# Fitting a minibinder to a histidine phosphatase family protein

How does a small protein hold on to a surface where charged side chains, exposed backbone and nonpolar patches lie side by side? Each polar group it covers must give up water, so an attractive-looking contact may not repay its cost. That is the problem posed by this target, a histidine phosphatase family protein from Actinomycetes.

The target sequence, which may be one domain of the protein: MTEATRRLVLLRHAKAEWSDNDDHERPLAERGRKEAPVAGQWLAGSGVVPELTLCSTATRCRDTWKLVVAELPQRPKTVYDERIYEASLGELIAILNETSDEVEDLMVVGHNPGLHALADALAGEAEGDLLARMNRSGYPTSATTVLTFSGSWKNVEHGVGRLVAFWSPHA

The starting minibinder, 80 residues long: GKDDFILQALTRPDGIVHLLVLVAPKGSDNFRYVERLKMKGVTEENLFEEIKKALYERLPKDILKRLLESGYRVEVREDL

The predicted pose of the binder on its target:
């Protein structure tokens, strides 16, 4: 049997309002509400539609995902996971390692610095100049990364994947 | 030095700055993300002083040595 090629999509939430209130509940800014659908349109146009989305419980992530999913041709199963809120690189890898191998196309909607660190750490290879472009961008709000790898989610670790696409609103 | 270092200072209105440390082999454009240092109480006036303080106090020593041998440049961006 050949090993399945799996895809991981990482999406940083869209631009949020600055507020001194509860950080978890910061809403999207007007600019973020305009940019999130564009990220969704980019995913749809690239033929990248996840089967499962793991989304942070933070308001800005939930609202980003609602706007992105509205642009997709199919609505994936969505799990809101509070562990993603402000997750470190190691916590994110642990979440990926738990994912069922029945899932070939997984999306994670979350936060920096964890998502940027995860995208860089997993990218053992990259198409063209995508690694430089991703890292030089600073992984801004609405940044979207697509990585591929072979094998089981439980074996995801540094360097296992290939960075095959990167998009950001200010690219 | 053997490297090119870029420090991206991602600024916020509340004086929080996230300093991203990117490194590539000298002459290459293949930058890797190696560290993010969170700084507080940052203003336009003290930005570069706070950057130097964060590097010397919190950057891992092997990376700091490479950074000092190679030099670095700073890019300032709003993270909003």
């Amino acid at each position: 049997m050949t090993e399945a090629t799996r895809r991981l999509v990482l999406l940083r939430h869209a631009k949020a309002e600055w507020s001194d209130n509860d950080d978890h509940e910061r809403p999207l800014a007007e600019r973020g509400r305009k940019e999130a659908p564009v990220a969704g349109q980019w995913l749809a146009g690239s033929g990248v539609v996840p089967e499962l989305t793991l989304c942070s419980t933070a308001t800005r992530c939930r609202d980003t995902w609602k706007l992105v999913v509205a642009e997709l041709p199919q609505r994936p199963k969505t799990v809101y996971d509070e562990r993603i809120y402000e997750a470190s690189l190691g916590e994110l890898i642990a979440i990926l390692n738990e994912t069922s191998d029945e899932v070939e196309d997984l999306m994670v909607v979350g936060h920096n610095p964890g998502l940027h660190a995860l995208a860089d750490a997993l990218a053992g290879e990259a198409e063209g100049d995508l690694l430089a472009r991703m890292n030089r961008s600073g992984y801004p709000t609405s940044a979207t990364t697509v990585l591929t790898f072979s094998g089981s989610w439980k074996n995801v670790e540094h360097g296992v994947g290939r960075l095959v696409a990167f998009w950001s609103p200010h690219a | 030095g053997k490297d090119d270092f870029i420090l991206q200072a991602l600024t916020r209105p509340d004086g929080i700055v996230h300093l991203l440390v990117l490194v590539a082999p000298k002459g290459s454009d293949n930058f890797r993300y190696v560290e993010r240092l969170k700084m507080k109480g940052v203003t336009e006036e003290n930005l570069f002083e706070e950057i130097k303080k964060a590097l010397y106090e919190r950057l891992p020593k092997d990376i700091l040595k490479r950074l000092l041998e190679s030099g670095y440049r700073v890019e300032v961006r709003e993270d909003l």

All structures and binding effects here come from computation, not experiment. Each mutant is made from the best design so far and compared with it, and its substitutions are carried forward only where stated.

## The binder's fourth strand and tail

What does R73Y do in the binder's fourth strand? Predicted binding stays about the same. Binder R73 sits near the like-charged target R136, whereas tyrosine makes no lasting contact with the target. The apparent repulsion seems to cost little.

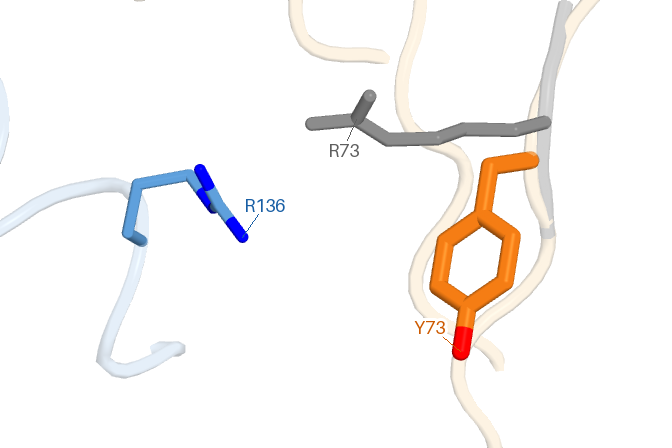
R73Y is shown near target R136, with the old side chain in gray, the new one in orange and the target in blue. These views use one predicted model apiece and draw its polar contacts as dashes; the text follows the consensus of the predictions, so the two can differ.

What about L80D, at the very end of the binder? It is predicted to strengthen binding greatly and is carried forward. Leucine only grazes target K15 and T141. Aspartate forms a salt bridge with target R31, rests against P140 and T141, and hydrogen-bonds to T141, while its backbone bonds to K15. Although binder D14 loses contact with target W18, a small polar residue appears to suit this basic, polar patch much better than leucine.

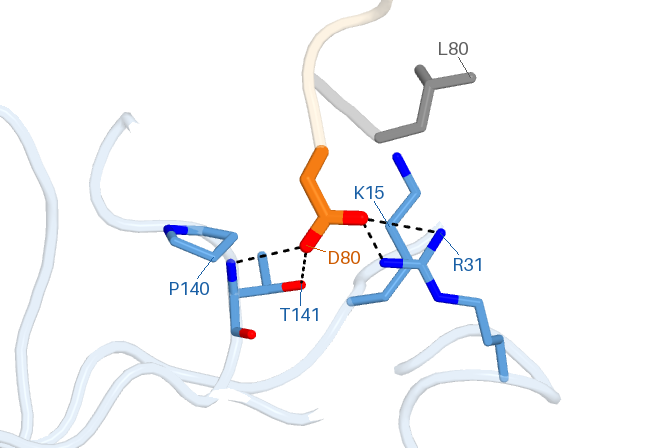
L80D is shown with target K15, R31, P140 and T141.

## The binder's sheet and the target's helices

How does Y33I fare in the third strand? Predicted binding strengthens by a large margin, making this the best design so far. Tyrosine lies against target H116, A117 and D120. Isoleucine gives up A117 but keeps the others, and its backbone now hydrogen-bonds to D120. Elsewhere, binder R12 gains a salt bridge with target D23, and binder Q8 shifts its hydrogen bond from the backbone of target R136 to that of N135. A compact, β-branched residue may let the sheet settle better against the helix.

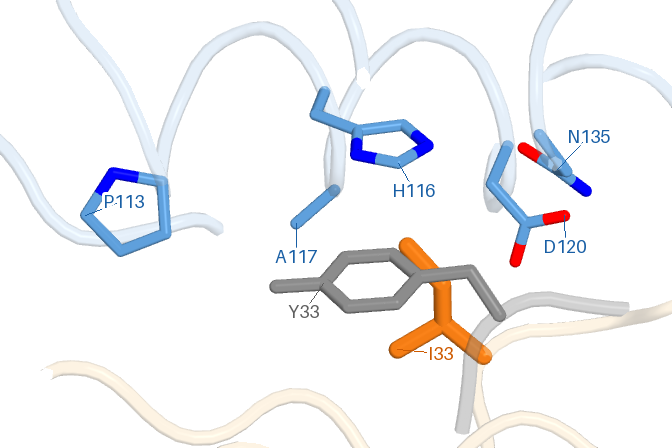
Y33I is shown with target P113, H116, A117, D120 and N135.

What happens with Q8L/D29P/E35G? This mutant is predicted to weaken binding sharply. In the first strand, leucine cannot reproduce glutamine's hydrogen bond to the backbone of target N135. In a binder loop, proline removes the salt bridge from D29 to target R136. Binder position 35 has no lasting contact either way, though glycine can destabilize a strand. The loss cannot be assigned to any one substitution.

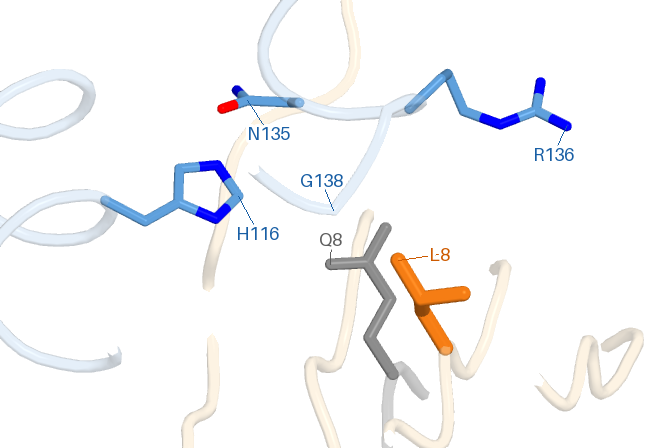
Q8L is shown with target H116, N135, R136 and G138.

How does the interface respond to Q8K/P13K/R73E? Binding is predicted to weaken greatly. Binder K8 bonds to the backbone of target R136 instead of N135, K13 touches target W18 as proline does, and E73 finds no steady partner. Binder I6 and R77 also lose contacts with target R136. Placing lysine beside that arginine may be unfavorable, but its effect is not separated from the others.

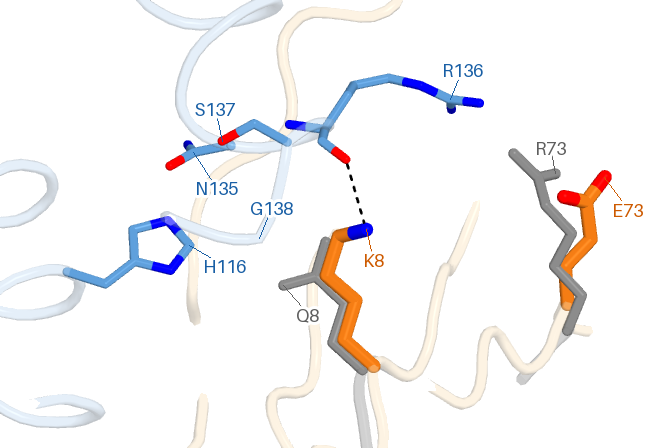
Q8K and R73E are shown with target H116, N135, R136, S137 and G138.

## The target's loops and the patch around D120

What follows from L22Y/R77Y/D80S? The prediction is much weaker binding. In the best design so far, binder L22 rests on target N135, binder R77 hydrogen-bonds to the backbone of target R136 and S137, and binder D80 pairs with target K15 and R31. The mutant cannot be placed reliably on the target, so there are no new contacts to explain the result.

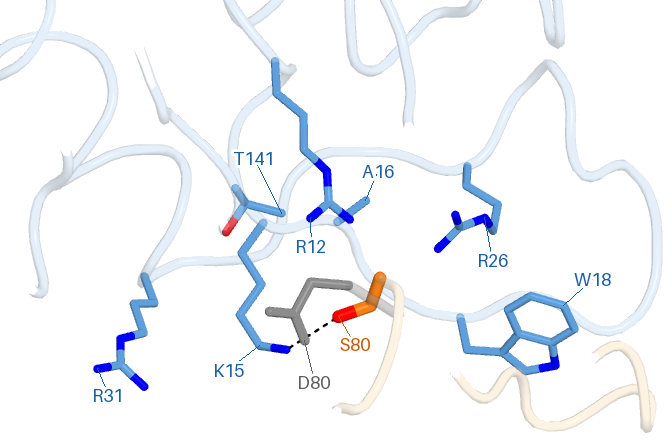
D80S is shown with target R12, K15, A16, W18, R26, R31 and T141.

What is the effect of R12H in the binder's first strand? On its own, it is predicted to weaken binding severely. Arginine lies against target W18 and forms a salt bridge with D23, despite the nearby positive charge of target R26. Histidine holds neither contact. Being shorter and mostly neutral, it probably lacks the reach and charge to serve both partners.

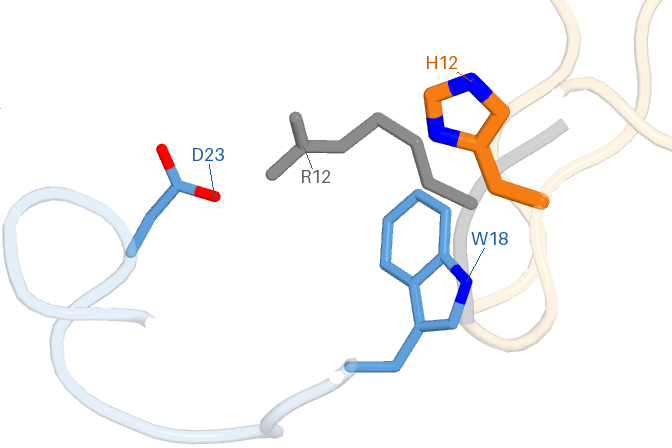
R12H is shown with target W18 and D23.

Where does F31Y/R32L/R77H lead? It brings a large weakening of predicted binding. Binder R32, in the third strand, forms a salt bridge with target D120, hydrogen-bonds to the backbone of D120 and A123, and leans on L131. Leucine merely brushes L131. Binder Y31 still touches target R136 but lacks the backbone bond to N135, and binder H77 has no lasting contact. Losing the R32 network is a plausible cause, though an unproven one.

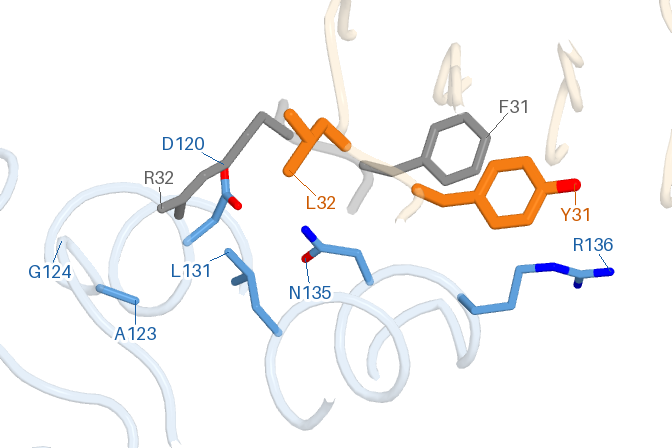
R32L and F31Y are shown with target D120, A123, G124, L131, N135 and R136.

## Around target R136 and W18

What does D29P/R73E/R77I do? It leaves predicted binding essentially unchanged. Binder P29 gives up the salt bridge to target R136, E73 makes no steady contact, and I77 trades hydrogen bonds to the target backbone for a light touch on G138. Either these polar contacts are worth little, or their loss is offset by removing positive charge near target R136.

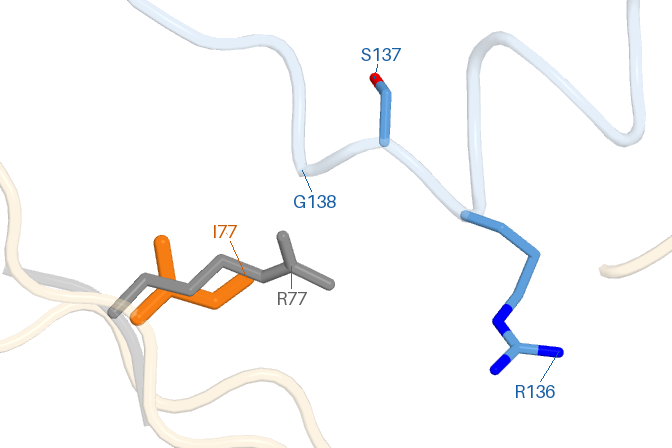
R77I is shown with target R136, S137 and G138.

And R73E alone? Predicted binding again holds level. The like-charge pairing with target R136 disappears, but glutamate forms no salt bridge in its place. Since arginine, tyrosine and glutamate fare alike, binder position 73 seems to contribute little.

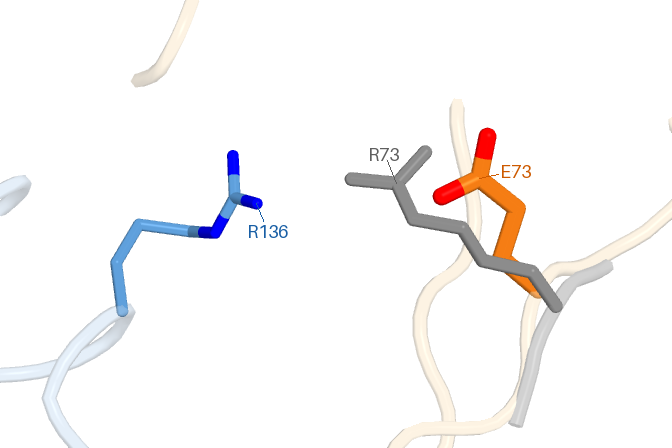
R73E is shown with target R136.

How does Q8L/H18I/F31I compare? It is expected to weaken binding greatly. Binder I18 preserves the contact with target P113, and binder I31 keeps its contacts with target N135 and R136 while adding A132. However, binder L8 loses the bond to target N135, and the links from binder R12 to target D23 and binder I33's backbone to target D120 also go. Both mutants containing Q8L fare poorly, which casts suspicion on it without isolating it.

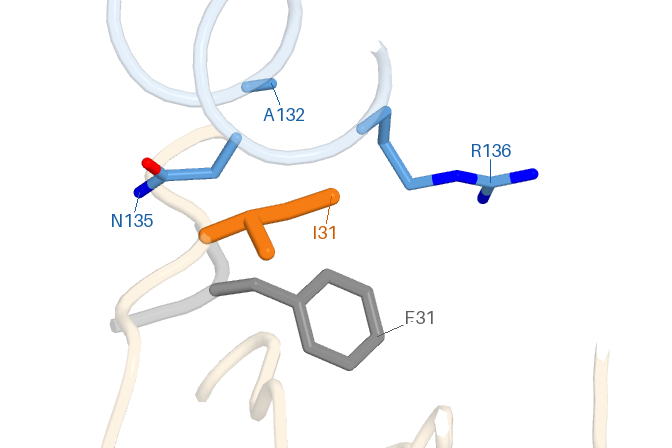
F31I is shown with target A132, N135 and R136.

What comes of D29E/I33Y/D79I? Modelled binding weakens markedly. Binder E29 keeps its charge but not the salt bridge to target R136. Restoring tyrosine at position 33 undoes an earlier gain and removes the backbone bond to target D120. In the tail, binder D79 pairs with target R12 and contacts W18, whereas isoleucine only skims target K15. Several of these changes could contribute.

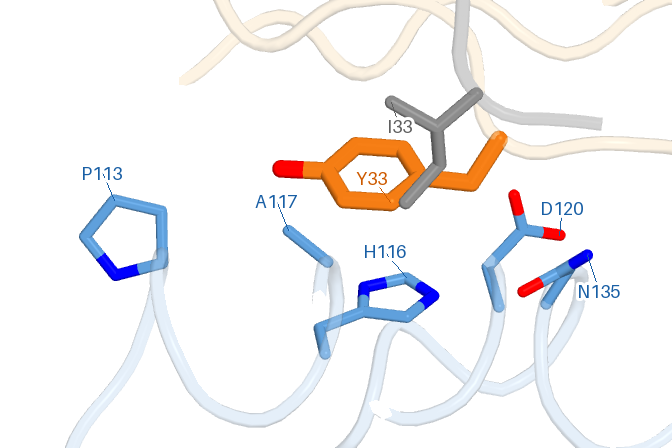
I33Y is shown with target P113, H116, A117, D120 and N135.

What about R12Y/L22F/R77I? A steep weakening of binding is predicted. Binder Y12 still lies against target W18 but cannot form the salt bridge with D23. Binder F22 reaches target H116 as well as N135, while I77 lacks arginine's hydrogen bonds. The tail also loses backbone bonds to target W18 and A16. The result fits a need for arginine at position 12, although extra bulk at position 22 may matter too.

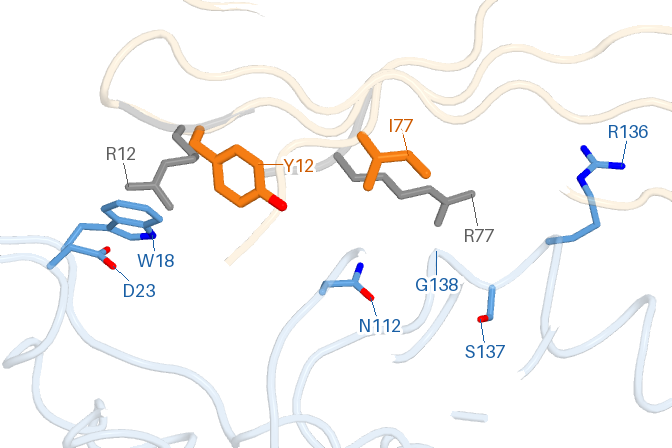
R12Y and R77I are shown with target W18, D23, N112, R136, S137 and G138.

What does D29P do by itself? It makes no appreciable difference to predicted binding. Aspartate touches target A132 and pairs with R136, while proline only grazes A132. This salt bridge therefore looks dispensable, perhaps because water satisfies the charges about as well.

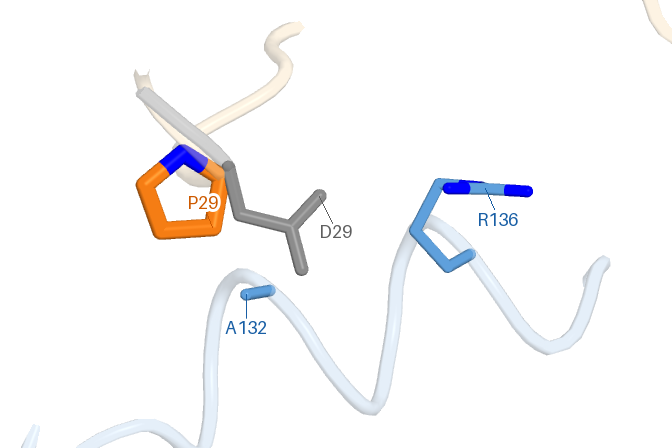
D29P is shown with target A132 and R136.

And D79V, in the binder's tail? This substitution is predicted to weaken binding. Valine retains the packing and backbone hydrogen bond with target W18 but loses the salt bridge to target R12. Binder I6 and E75 also lose their contacts with target R136. Unlike the charge at position 29, this one appears useful, so salt bridges need to be judged individually.

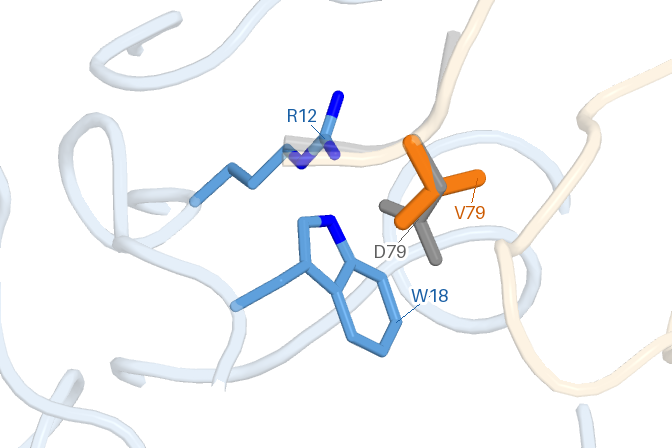
D79V is shown with target R12 and W18.

## Target P113, N135 and the basic patch

How does D29P/R36I/R77I turn out? It is predicted to strengthen binding, and all three substitutions are carried forward. Binder R36, in the third strand, lies against target L89 and A117, whereas isoleucine settles on P113, whose nonpolar ring is a reasonable match. Binder P29 and I77 only brush target A132 and G138. That pair also appears in an earlier mutant with no net effect, which points toward R36I, but it is never tested alone and the gain belongs to the combination.

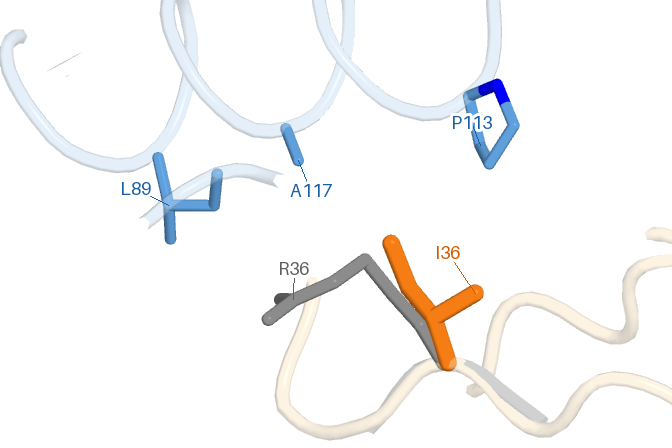
R36I is shown with target L89, P113 and A117.

What happens with F31Y, in the loop before the third strand? Computed binding is much the same. Tyrosine keeps both the backbone hydrogen bond to target N135 and the packing against R136, so the added hydroxyl seems to matter little. This suggests that the earlier F31Y/R32L/R77H loss owes more to its other substitutions.

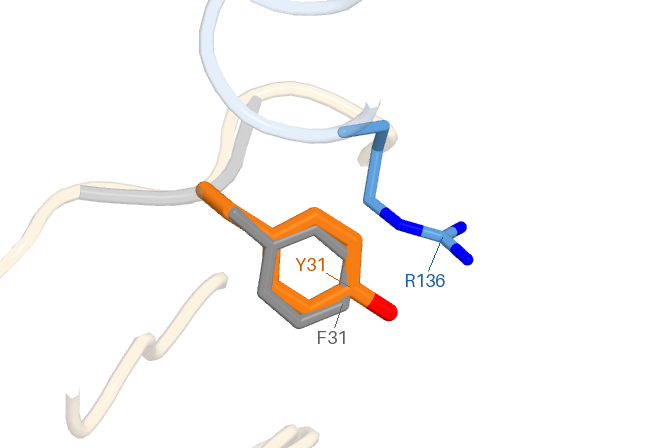
F31Y is shown with target R136.

What is the result of Q8H/L22Q/D80S? Binding is predicted to stay roughly level. Binder H8 loses the hydrogen bond to target N135, and Q22 makes only glancing contact there. Binder S80 gives up the salt bridges to target K15 and R31 but forms a backbone-to-backbone bond with A16. Neither Q8 nor a charge at position 80 seems indispensable in this setting, so the benefit of L80D may come partly from replacing leucine with something small and polar.

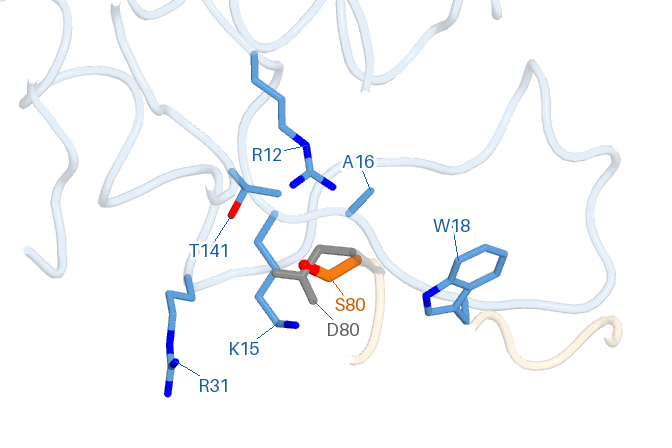
D80S is shown with target R12, K15, A16, W18, R31 and T141.

## The interface as a whole

The best design overall carries D29P/Y33I/R36I/R77I/L80D and is predicted to bind far more strongly than the start.

Its sequence: GKDDFILQALTRPDGIVHLLVLVAPKGSPNFRIVEILKMKGVTEENLFEEIKKALYERLPKDILKRLLESGYRVEVIEDD

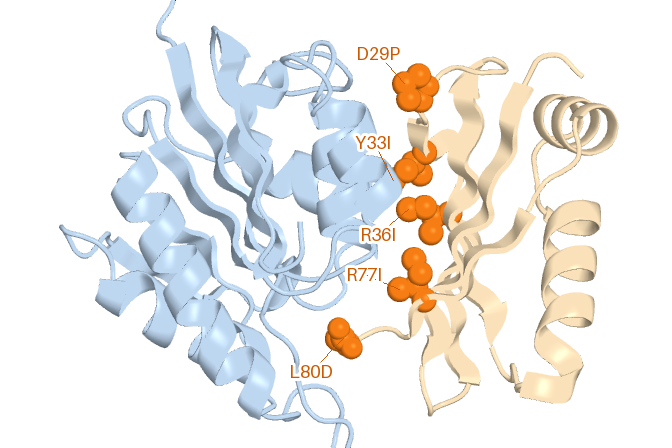
The final complex is shown with the target in pale blue, the binder in pale orange and the side chains that differ from the start as orange spheres.

So what does this target want from a binder? Against the helix bearing target P113, H116 and D120, the predictions favor compact nonpolar side chains: isoleucine over tyrosine at binder position 33 and, less certainly, isoleucine at 36. In the tail, they favor aspartate at 79, facing target R12, and a small polar residue at 80, with aspartate the best supported. They also favor keeping binder R12, which spans target W18 and D23, and probably binder R32, which engages target D120.

Binder positions 29 and 73 tolerate the single substitutions tried, position 31 accepts phenylalanine or tyrosine, and position 77 can take isoleucine in some combinations. The predictions argue against histidine at 12 and nonpolar side chains in place of the tail's aspartates. More tentatively, because they appear only alongside other substitutions, they also disfavor leucine or lysine at 8 and bulky aromatic rings at 22.